# Fitting a helical minibinder to the UPF0102 protein CPS_4433

A site that mixes charges, hydrophobic side chains and exposed backbone poses a chemical problem: a binder must cover the nonpolar surface without stranding the polar groups beside it. On the UPF0102 protein CPS_4433 from Colwellia psychrerythraea, such a site spans a helix, a neighbouring loop and strand, and the end of the chain.

Target sequence: MLWNNKTSAKNTSSTDKGQVTESYAQQYLSKQGLRFIERNFHSRQGEIDLIMLDGDTYVFVEVKYRKSKGFGGAIAAISASKQNKVKHCITFYLHQNGLNEYNTPCRVDVVALEGDITQPQVTWLKNAF

Starting binder, 75 residues: DDALEREARRYAARIEELEREALERFGDRAAEAVREVRGAVEAVESEELPPEERNIELWSALRKLGNARRLLESQ

Modelled complex:
């Protein structure tokens, strides 16, 4: 049978792309010296894509991906609704571990990936919100 | 959830004390961080936010105050 992959070559599921982009961000941050703790932590109101350590500081990471180049504001900006979901999830995570945001060094970072999913352009925004 | 809210309210009742402690220990070097935390607390108090949004804002303010304190202590 004639095998032509032109029509379906990039028809991967959104779940696969999410896992690949999160894995890429995790590896990128590890190369920058951060230590991995956990992926895809969930609360009732949201989730945190990655949790890393930068020395003693917890780094809660939102990973965003856009295949086409050129950020249309949206990837650099996180909606207020999304920010609140992440903030809630951070509080829940720390409390679950016997910690709180006042006594625990922690921050929120965004890792934005753009272009080819196998070799994306990376923008790392520290202390994003 | 109820436990997180109670804990946040205990810290919120202490925010003025925590701000005063930061200013006492670090003087003018803490002023910017204290002003930003004060602004967040005033925003929470000036409007009737849903309870979950108030809790979120209080913990976010406490995170920033704690981080500022630690940065100043490391100098």
């Amino acid at each position: 049978m004639l095998w032509n992959n032109k029509t379906s070559a990039k028809n991967t599921s959104s779940t696969d792309k999410g896992q690949v982009t999160e894995s890429y961000a995790q590896q990128y941050l590890s190369k920058q010296g951060l230590r991995f703790i956990e992926r895809n932590f969930h609360s009732r109101q949201g989730e945190i894509d990655l949790i890393m350590l930068d020395g003693d500081t917890y780094v809660f990471v939102e990973v965003k991906y856009r295949k086409s180049k050129g950020f249309g504001g949206a990837i650099a900006a996180i909606s207020a609704s999304k920010q609140n979901k992440v903030k809630h999830c951070i509080t829940f995570y720390l409390h679950q571990n016997g910690l709180n945001e006042y006594n625990t060094p922690c921050r929120v970072d965004v890792v934005a990936l753009e272009g080819d999913i196998t070799q994306p352009q990376v923008t790392w925004l520290k202390n994003a919100f | 959830d109820d436990a997180l809210e109670r804990e946040a309210r205990r810290y919120a009742a202490r925010i003025e004390e925590l701000e005063r402690e930061a200013l006492e220990r670090f003087g003018d070097r803490a002023a910017e961080a204290v002003r930003e935390v004060r602004g967040a607390v005033e925003a929470v108090e000036s409007e009737e936010l849903p309870p979950e949004e108030r809790n979120i804002e209080l913990w976010s303010a406490l995170r920033k105050l704690g981080n500022a304190r630690r940065l100043l202590e490391s100098q």

All structures and binding outcomes here were computed, and none was measured. Each step mutated the template, meaning the best design so far, and was compared with it.

## Step 1: S60D, R63Y and R69I

On binder helix 3, Ser60 rested against the target's Lys87, and Arg69 hydrogen-bonded to its Tyr102. Arg63 touched the target's Glu101 and Cys106 and hydrogen-bonded to its Phe129 backbone. Together the mutations were predicted to impair binding severely. No reliable pose emerged, leaving the cause unclear.

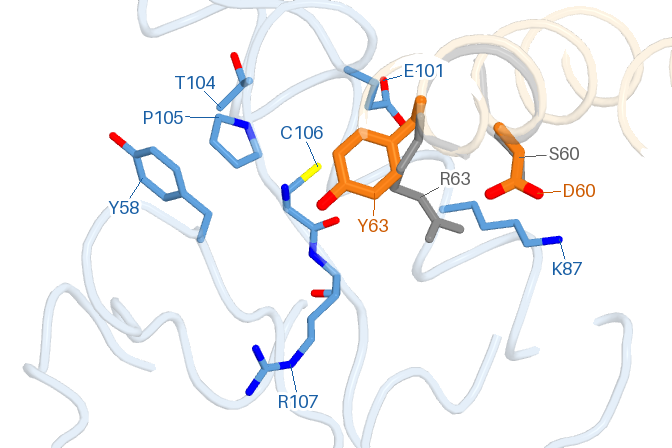
S60D and R63Y laid onto the earlier pose near target Lys87, Glu101 and Cys106, with old side chains gray, new ones orange and target residues blue. Here and below, any dashes link polar atoms that lie close in one sampled model; the text follows the consensus of the predictions, so the two can differ.

## Step 2: L4M

Leu4, on binder helix 1, lay against Thr91, Phe92 and His95 of the target helix. With methionine there, predicted binding was reduced. Met4 found no lasting contact, the pose shifted, and binder Tyr11 lost the target's Tyr102 and Asn103. Branched leucine may have suited this patch better than a flexible chain.

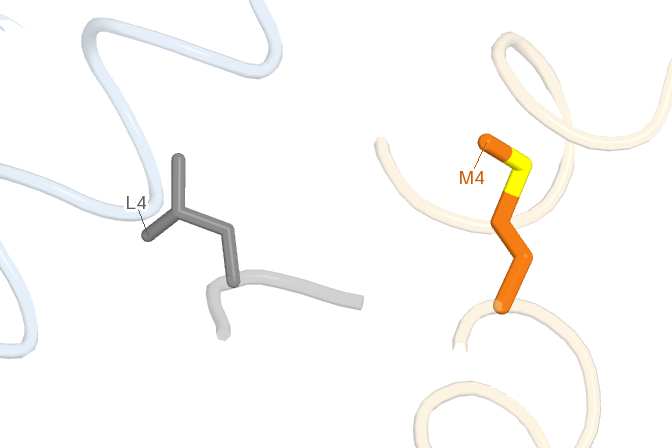
L4M with the old binder laid onto the new pose, where no target residue is close enough to be drawn.

## Step 3: L4R

Arginine next replaced the leucine that covered the target's Thr91, Phe92 and His95. This variant was predicted to bind far more weakly. Arg4 only grazed target Asn84, and in the shifted pose binder Ile56 left target Lys87 and His88. A long, charged side chain probably fitted poorly on the largely nonpolar patch.

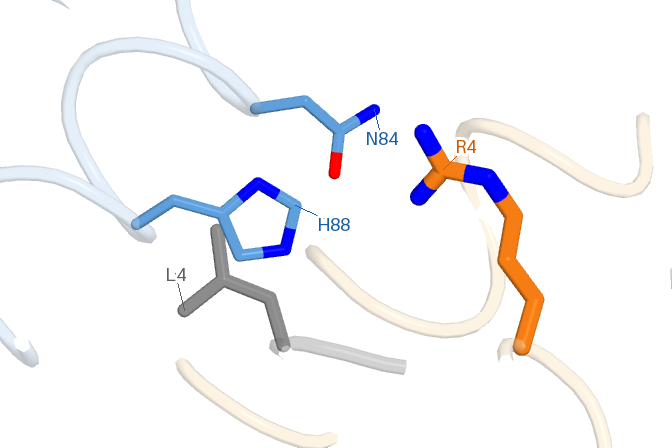
L4R near target Asn84 and His88, with the old binder laid onto the new pose.

## Step 4: L4D, A31R and R69K

These mutations replaced Leu4 against the target helix, Ala31 on helix 2, which had no steady contact, and Arg69, bonded to target Tyr102. The set was predicted to be harmful. None of the new residues held a contact, and the binder moved, despite gaining a salt bridge from its Glu7 to target Lys87. Losing leucine again may have contributed, though the effects could not be separated.

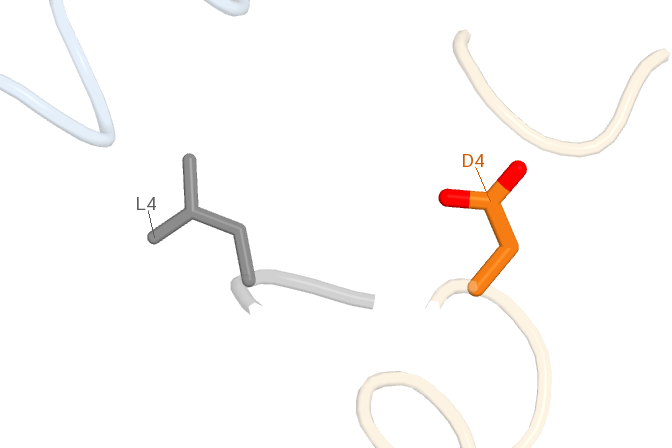
L4D with the old binder laid onto the new pose, with no target residue near enough to show.

## Step 5: E53D, N67Q and R69E

On helix 3, Glu53 brushed target Asn84, Asn67 hydrogen-bonded to the target's Cys106 backbone, and Arg69 bonded to target Tyr102. The combination was predicted to be highly damaging and gave no dependable pose. Disturbing both hydrogen bonds could explain this, but no single mutation could be blamed.

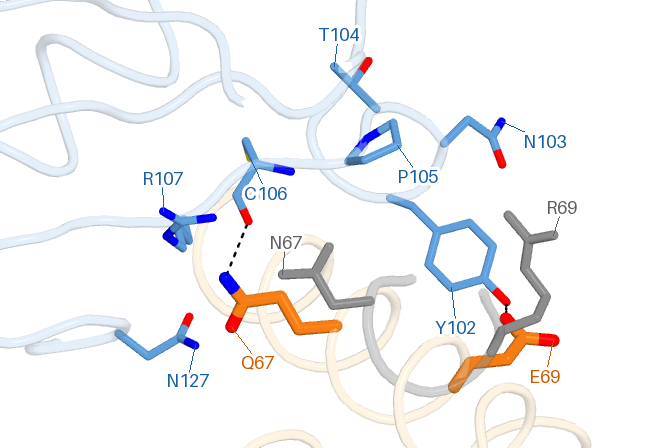
N67Q and R69E with target Tyr102, Pro105, Cys106 and Arg107.

## Step 6: N67Y

Asn67, the binder's link to the target's Cys106 backbone, was changed alone to tyrosine. The mutation was predicted to impair binding. The ring settled against target Arg107 and Asn127, but the hydrogen bond disappeared and the pose shifted, costing Leu4 and Tyr11 contacts. Asparagine's short amide probably matched the backbone better than a bulky ring did.

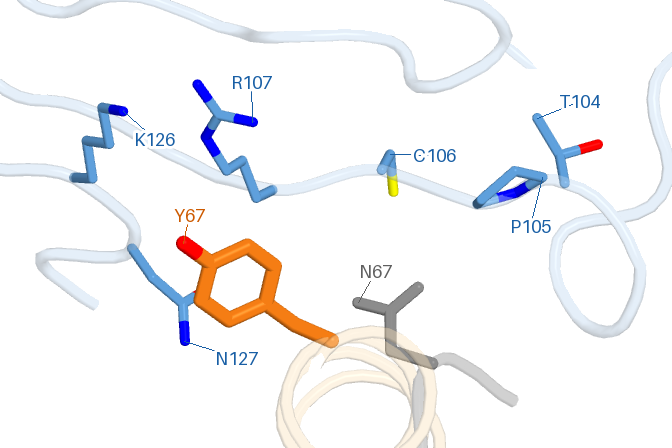
N67Y with target Cys106, Arg107 and Asn127.

## Step 7: G66F

Gly66, on helix 3, made only glancing contact with target Tyr102. With phenylalanine in its place, the binder was predicted to bind much more tightly, and it became the template. Phe66 lay across the target's Asn103, Thr104 and Pro105. The ring likely covered loop surface that glycine had left bare, and replacing glycine may also have steadied the helix.

The pose changed as well. Binder Arg10 now met target Tyr102 and Leu4 left target Thr91 and His95, while binder Glu7 came close to the like-charged target Glu101.

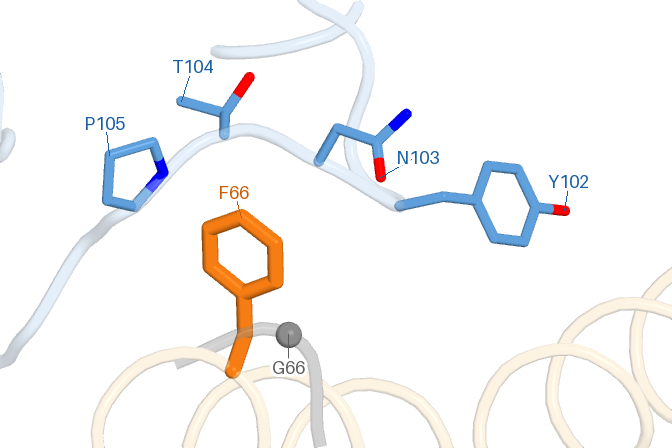
G66F with target Tyr102, Asn103, Thr104 and Pro105.

## Step 8: E7R, R10K and E53D

In this template, binder Glu7 sat near target Glu101, Arg10 leaned on target Tyr102, and Glu53 had no steady partner. Predicted binding was improved, and all three mutations were carried into the template. Arg7 lightly touched the target's His95, Glu101 and Tyr102, Lys10 kept the Tyr102 contact, and Asp53 hydrogen-bonded to target Asn84 and His88. Binder Arg14 lost a bond to the Tyr102 backbone. Relief of charge repulsion and the aspartate's new bonds were both plausible causes, but neither was isolated.

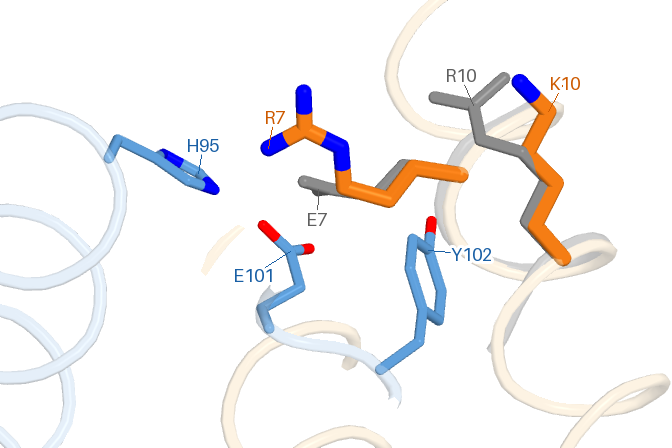
E7R and R10K with target His95, Glu101 and Tyr102.

## Step 9: L62Q

Leu62, on helix 3, pressed against target Tyr102. Glutamine here was predicted to be very harmful. Gln62 made no stable contact, and binder Lys10 also lost Tyr102. The tyrosine ring apparently needed a hydrophobic partner, which a polar amide of similar size could not provide.

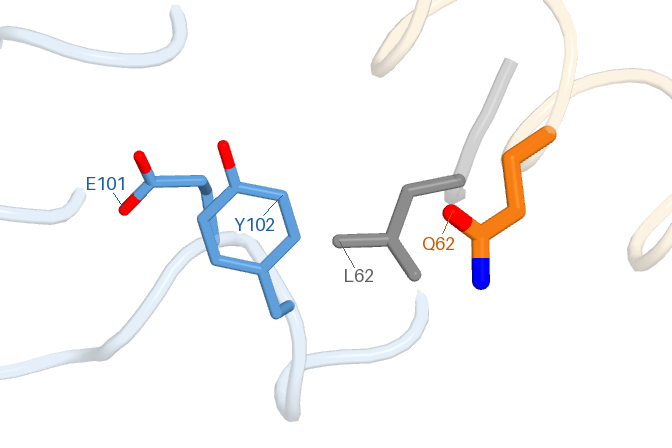
L62Q with target Glu101 and Tyr102.

## Step 10: I56V, S60T and L62Q

Binder Ile56 lay on the target's Lys87, His88 and Thr91, Ser60 on its Lys87, and Leu62 on its Tyr102. Predicted binding fell sharply, and no trustworthy pose was found. L62Q had already been costly alone, so little could be inferred about valine or threonine.

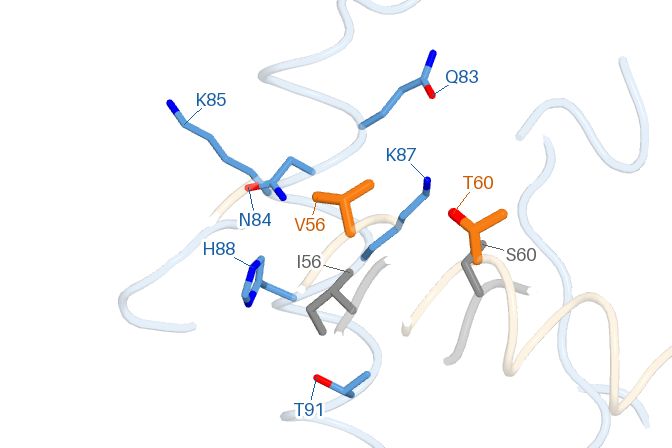
I56V and S60T laid onto the earlier pose near target Lys87, His88 and Thr91.

## Step 11: A12L, S60T and L62Q

Ala12, on helix 1, had no steady target contact, while Ser60 and Leu62 touched the target's Lys87 and Tyr102, respectively. This variant too was predicted to bind far more weakly, without a credible pose. L62Q was again the likeliest cause, and the added leucine did not compensate.

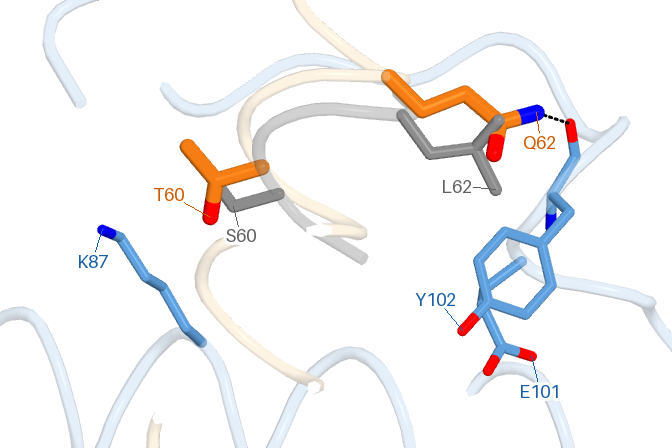
S60T and L62Q with target Lys87, Glu101 and Tyr102.

## Step 12: R7Q, R63V and K64R

Binder Arg7 skimmed the target's His95, Glu101 and Tyr102. Arg63 hydrogen-bonded to the backbone of target Phe129, a residue that Lys64 just reached. The mutations were jointly predicted to impair binding. Gln7 gained a hydrogen bond to Glu101, Val63 touched target Cys106, and Arg64 had no lasting partner. Valine's side chain cannot hydrogen-bond, so the lost link to Phe129 may have outweighed the gains.

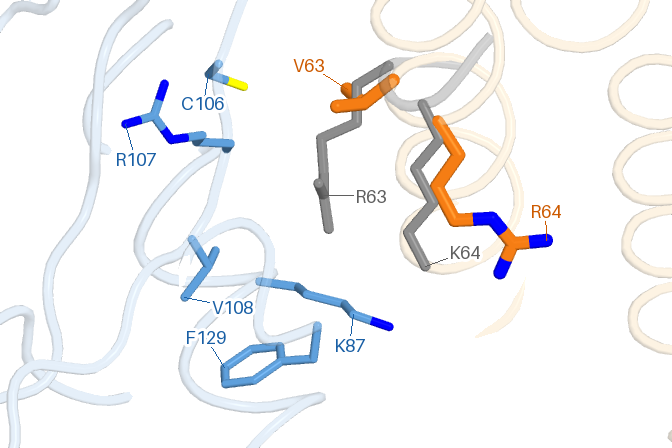
R63V and K64R with target Cys106, Arg107 and Phe129.

## Step 13: F66Y

Binder Phe66 covered target Asn103 and Pro105, and tyrosine added a hydroxyl to its ring. The change was predicted to be tolerated, with no clear gain, so the template kept phenylalanine. Tyr66 lay over target Asn103, Thr104 and Pro105 and hydrogen-bonded to the Asn103 backbone. The ring seemed to matter most, perhaps because the new bond merely replaced one to water.

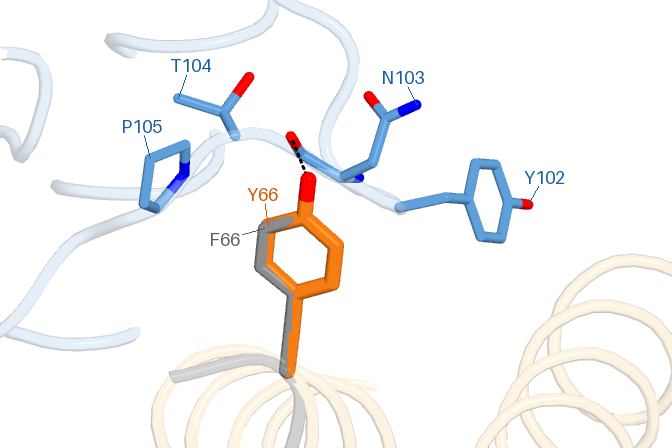
F66Y with target Asn103, Thr104 and Pro105.

## Step 14: D53N, W59F and S60T

Binder Asp53 bonded to target Asn84 and His88, and Ser60 touched target Lys87. Trp59 spanned the target's Lys87, Ile90, Thr91, Leu94, Glu101 and Cys106, and hydrogen-bonded to the Glu101 backbone. Predicted binding was reduced. Asn53 lost its partners, Thr60 only brushed Lys87, and Phe59 kept just Ile90, Thr91 and Leu94. The smaller ring, lacking the indole NH, probably could not bridge helix and loop, although losing the aspartate may have mattered as much.

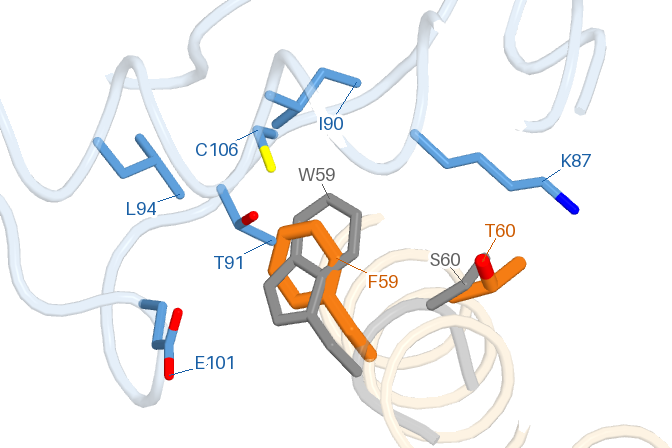
W59F and S60T with target Lys87, Ile90, Thr91, Leu94, Glu101 and Cys106.

## Step 15: R63H

Binder Arg63, which reached the target's Phe129 backbone, was now mutated alone. Histidine was predicted to be severely damaging. His63 only grazed target Cys106, and binder Trp59 lost its hold on target Glu101, although new hydrogen bonds formed elsewhere. Arginine's reach and charge likely suited the target's C-terminus, consistent with the earlier losses involving tyrosine and valine.

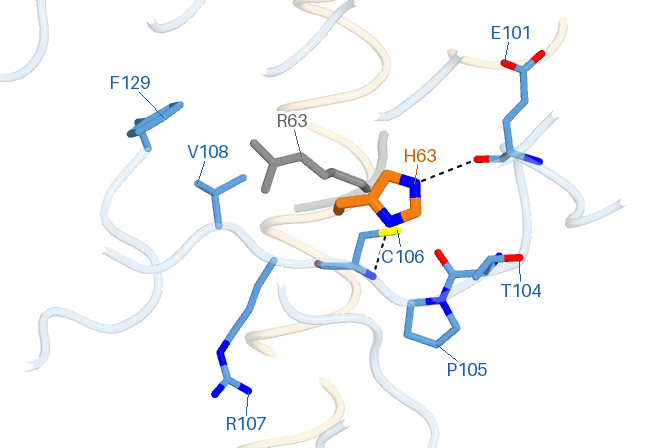
R63H with target Glu101, Cys106 and Phe129.

## Step 16: K64H

Binder Lys64 made only slight contact with target Phe129. With histidine, predicted binding was essentially unchanged, and the template stayed as it was. His64 lightly touched target Asn127 and Phe129, suggesting a peripheral position that contributed little with either residue.

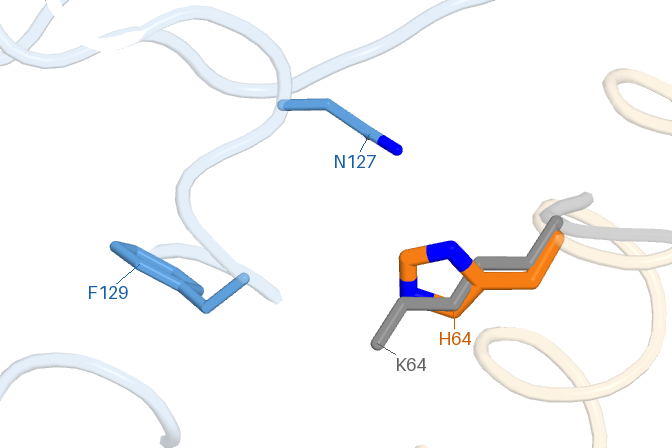
K64H with target Asn127 and Phe129.

## Step 17: R7H, E52A and K64N

These binder residues all touched the target lightly: Arg7 at His95, Glu101 and Tyr102, Glu52 at His88, and Lys64 at Phe129. The variant was predicted to bind more weakly. His7 hydrogen-bonded to Tyr102, Ala52 still brushed His88, and Asn64 lost contact. Binder Trp59 also lost its bond to the Glu101 backbone. That loss, or removing the positive charge near Glu101, may have been responsible.

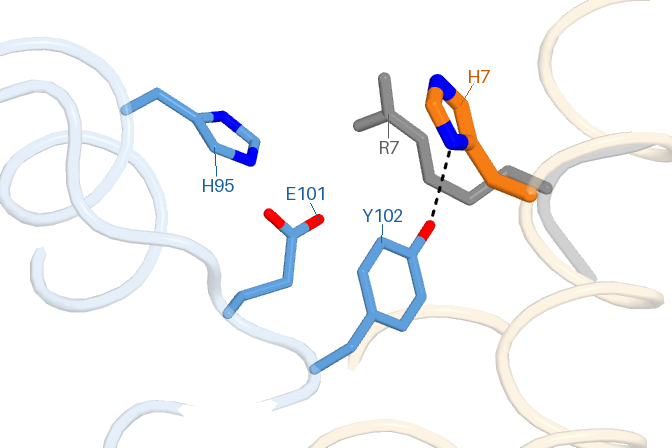
R7H with target His95, Glu101 and Tyr102.

## Step 18: Y11N, R14Y and E52Y

On helix 1, Tyr11 hydrogen-bonded to target Glu101 and lay against both it and Tyr102, which Arg14 also touched. Binder Glu52 skimmed target His88. The mutations were predicted to impair binding greatly, and no reliable pose remained. Stripping helix 1 of its loop contacts was a plausible but unconfirmed cause.

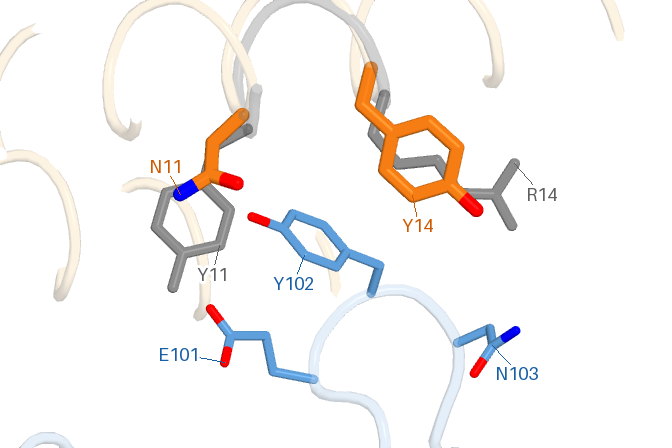
Y11N and R14Y laid onto the earlier pose near target Glu101, Tyr102 and Asn103.

## The resulting design

The best design was the template from step 8, carrying E7R, R10K, E53D and G66F. It had a confidently modelled interface and was predicted to bind far more tightly than the starting binder.

Final sequence: DDALERRARKYAARIEELEREALERFGDRAAEAVREVRGAVEAVESEELPPEDRNIELWSALRKLFNARRLLESQ

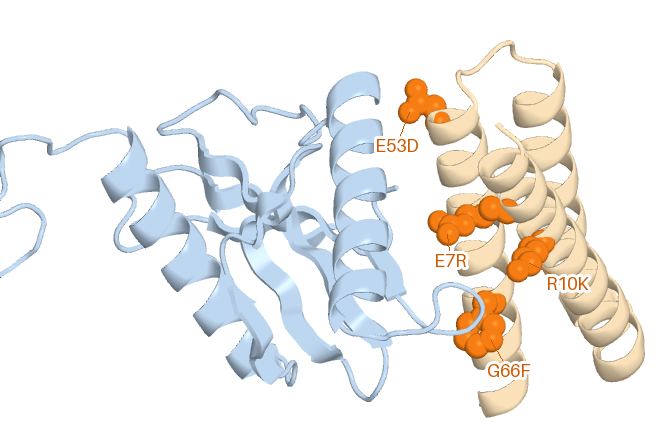
The whole final complex, with the target pale blue, the binder pale orange and side chains that differ from the start as orange spheres.

## What this target wants from a binder

The predictions favored close coverage of the target's Glu101 to Pro105 loop. Single mutations supported an aromatic ring at binder position 66, either phenylalanine or tyrosine, and hydrophobic leucine at 62 against target Tyr102. They also supported arginine at 63 and, in the starting pose, asparagine at 67, both bonding to target backbone.

Evidence from combined mutations was less direct. It favored tryptophan at binder position 59 between the target's helix and loop, aspartate at 53 beside target Asn84 and His88, and arginine at 7 near target Glu101. Binder Lys10, Tyr11 and Arg14 flanked target Tyr102. Binder Ile56 rested on the target helix, while Glu57 and Arg70 formed salt bridges with target Lys87 and Asp56, respectively.

The predictions argued against a polar amide at binder position 62, a shorter side chain at 63, a bulky ring at 67 and, more tentatively, an acid facing target Glu101. Leu4 mattered in the starting pose but no longer carried the final interface, and position 64 tolerated histidine. An added hydrogen bond did not by itself ensure better predicted binding.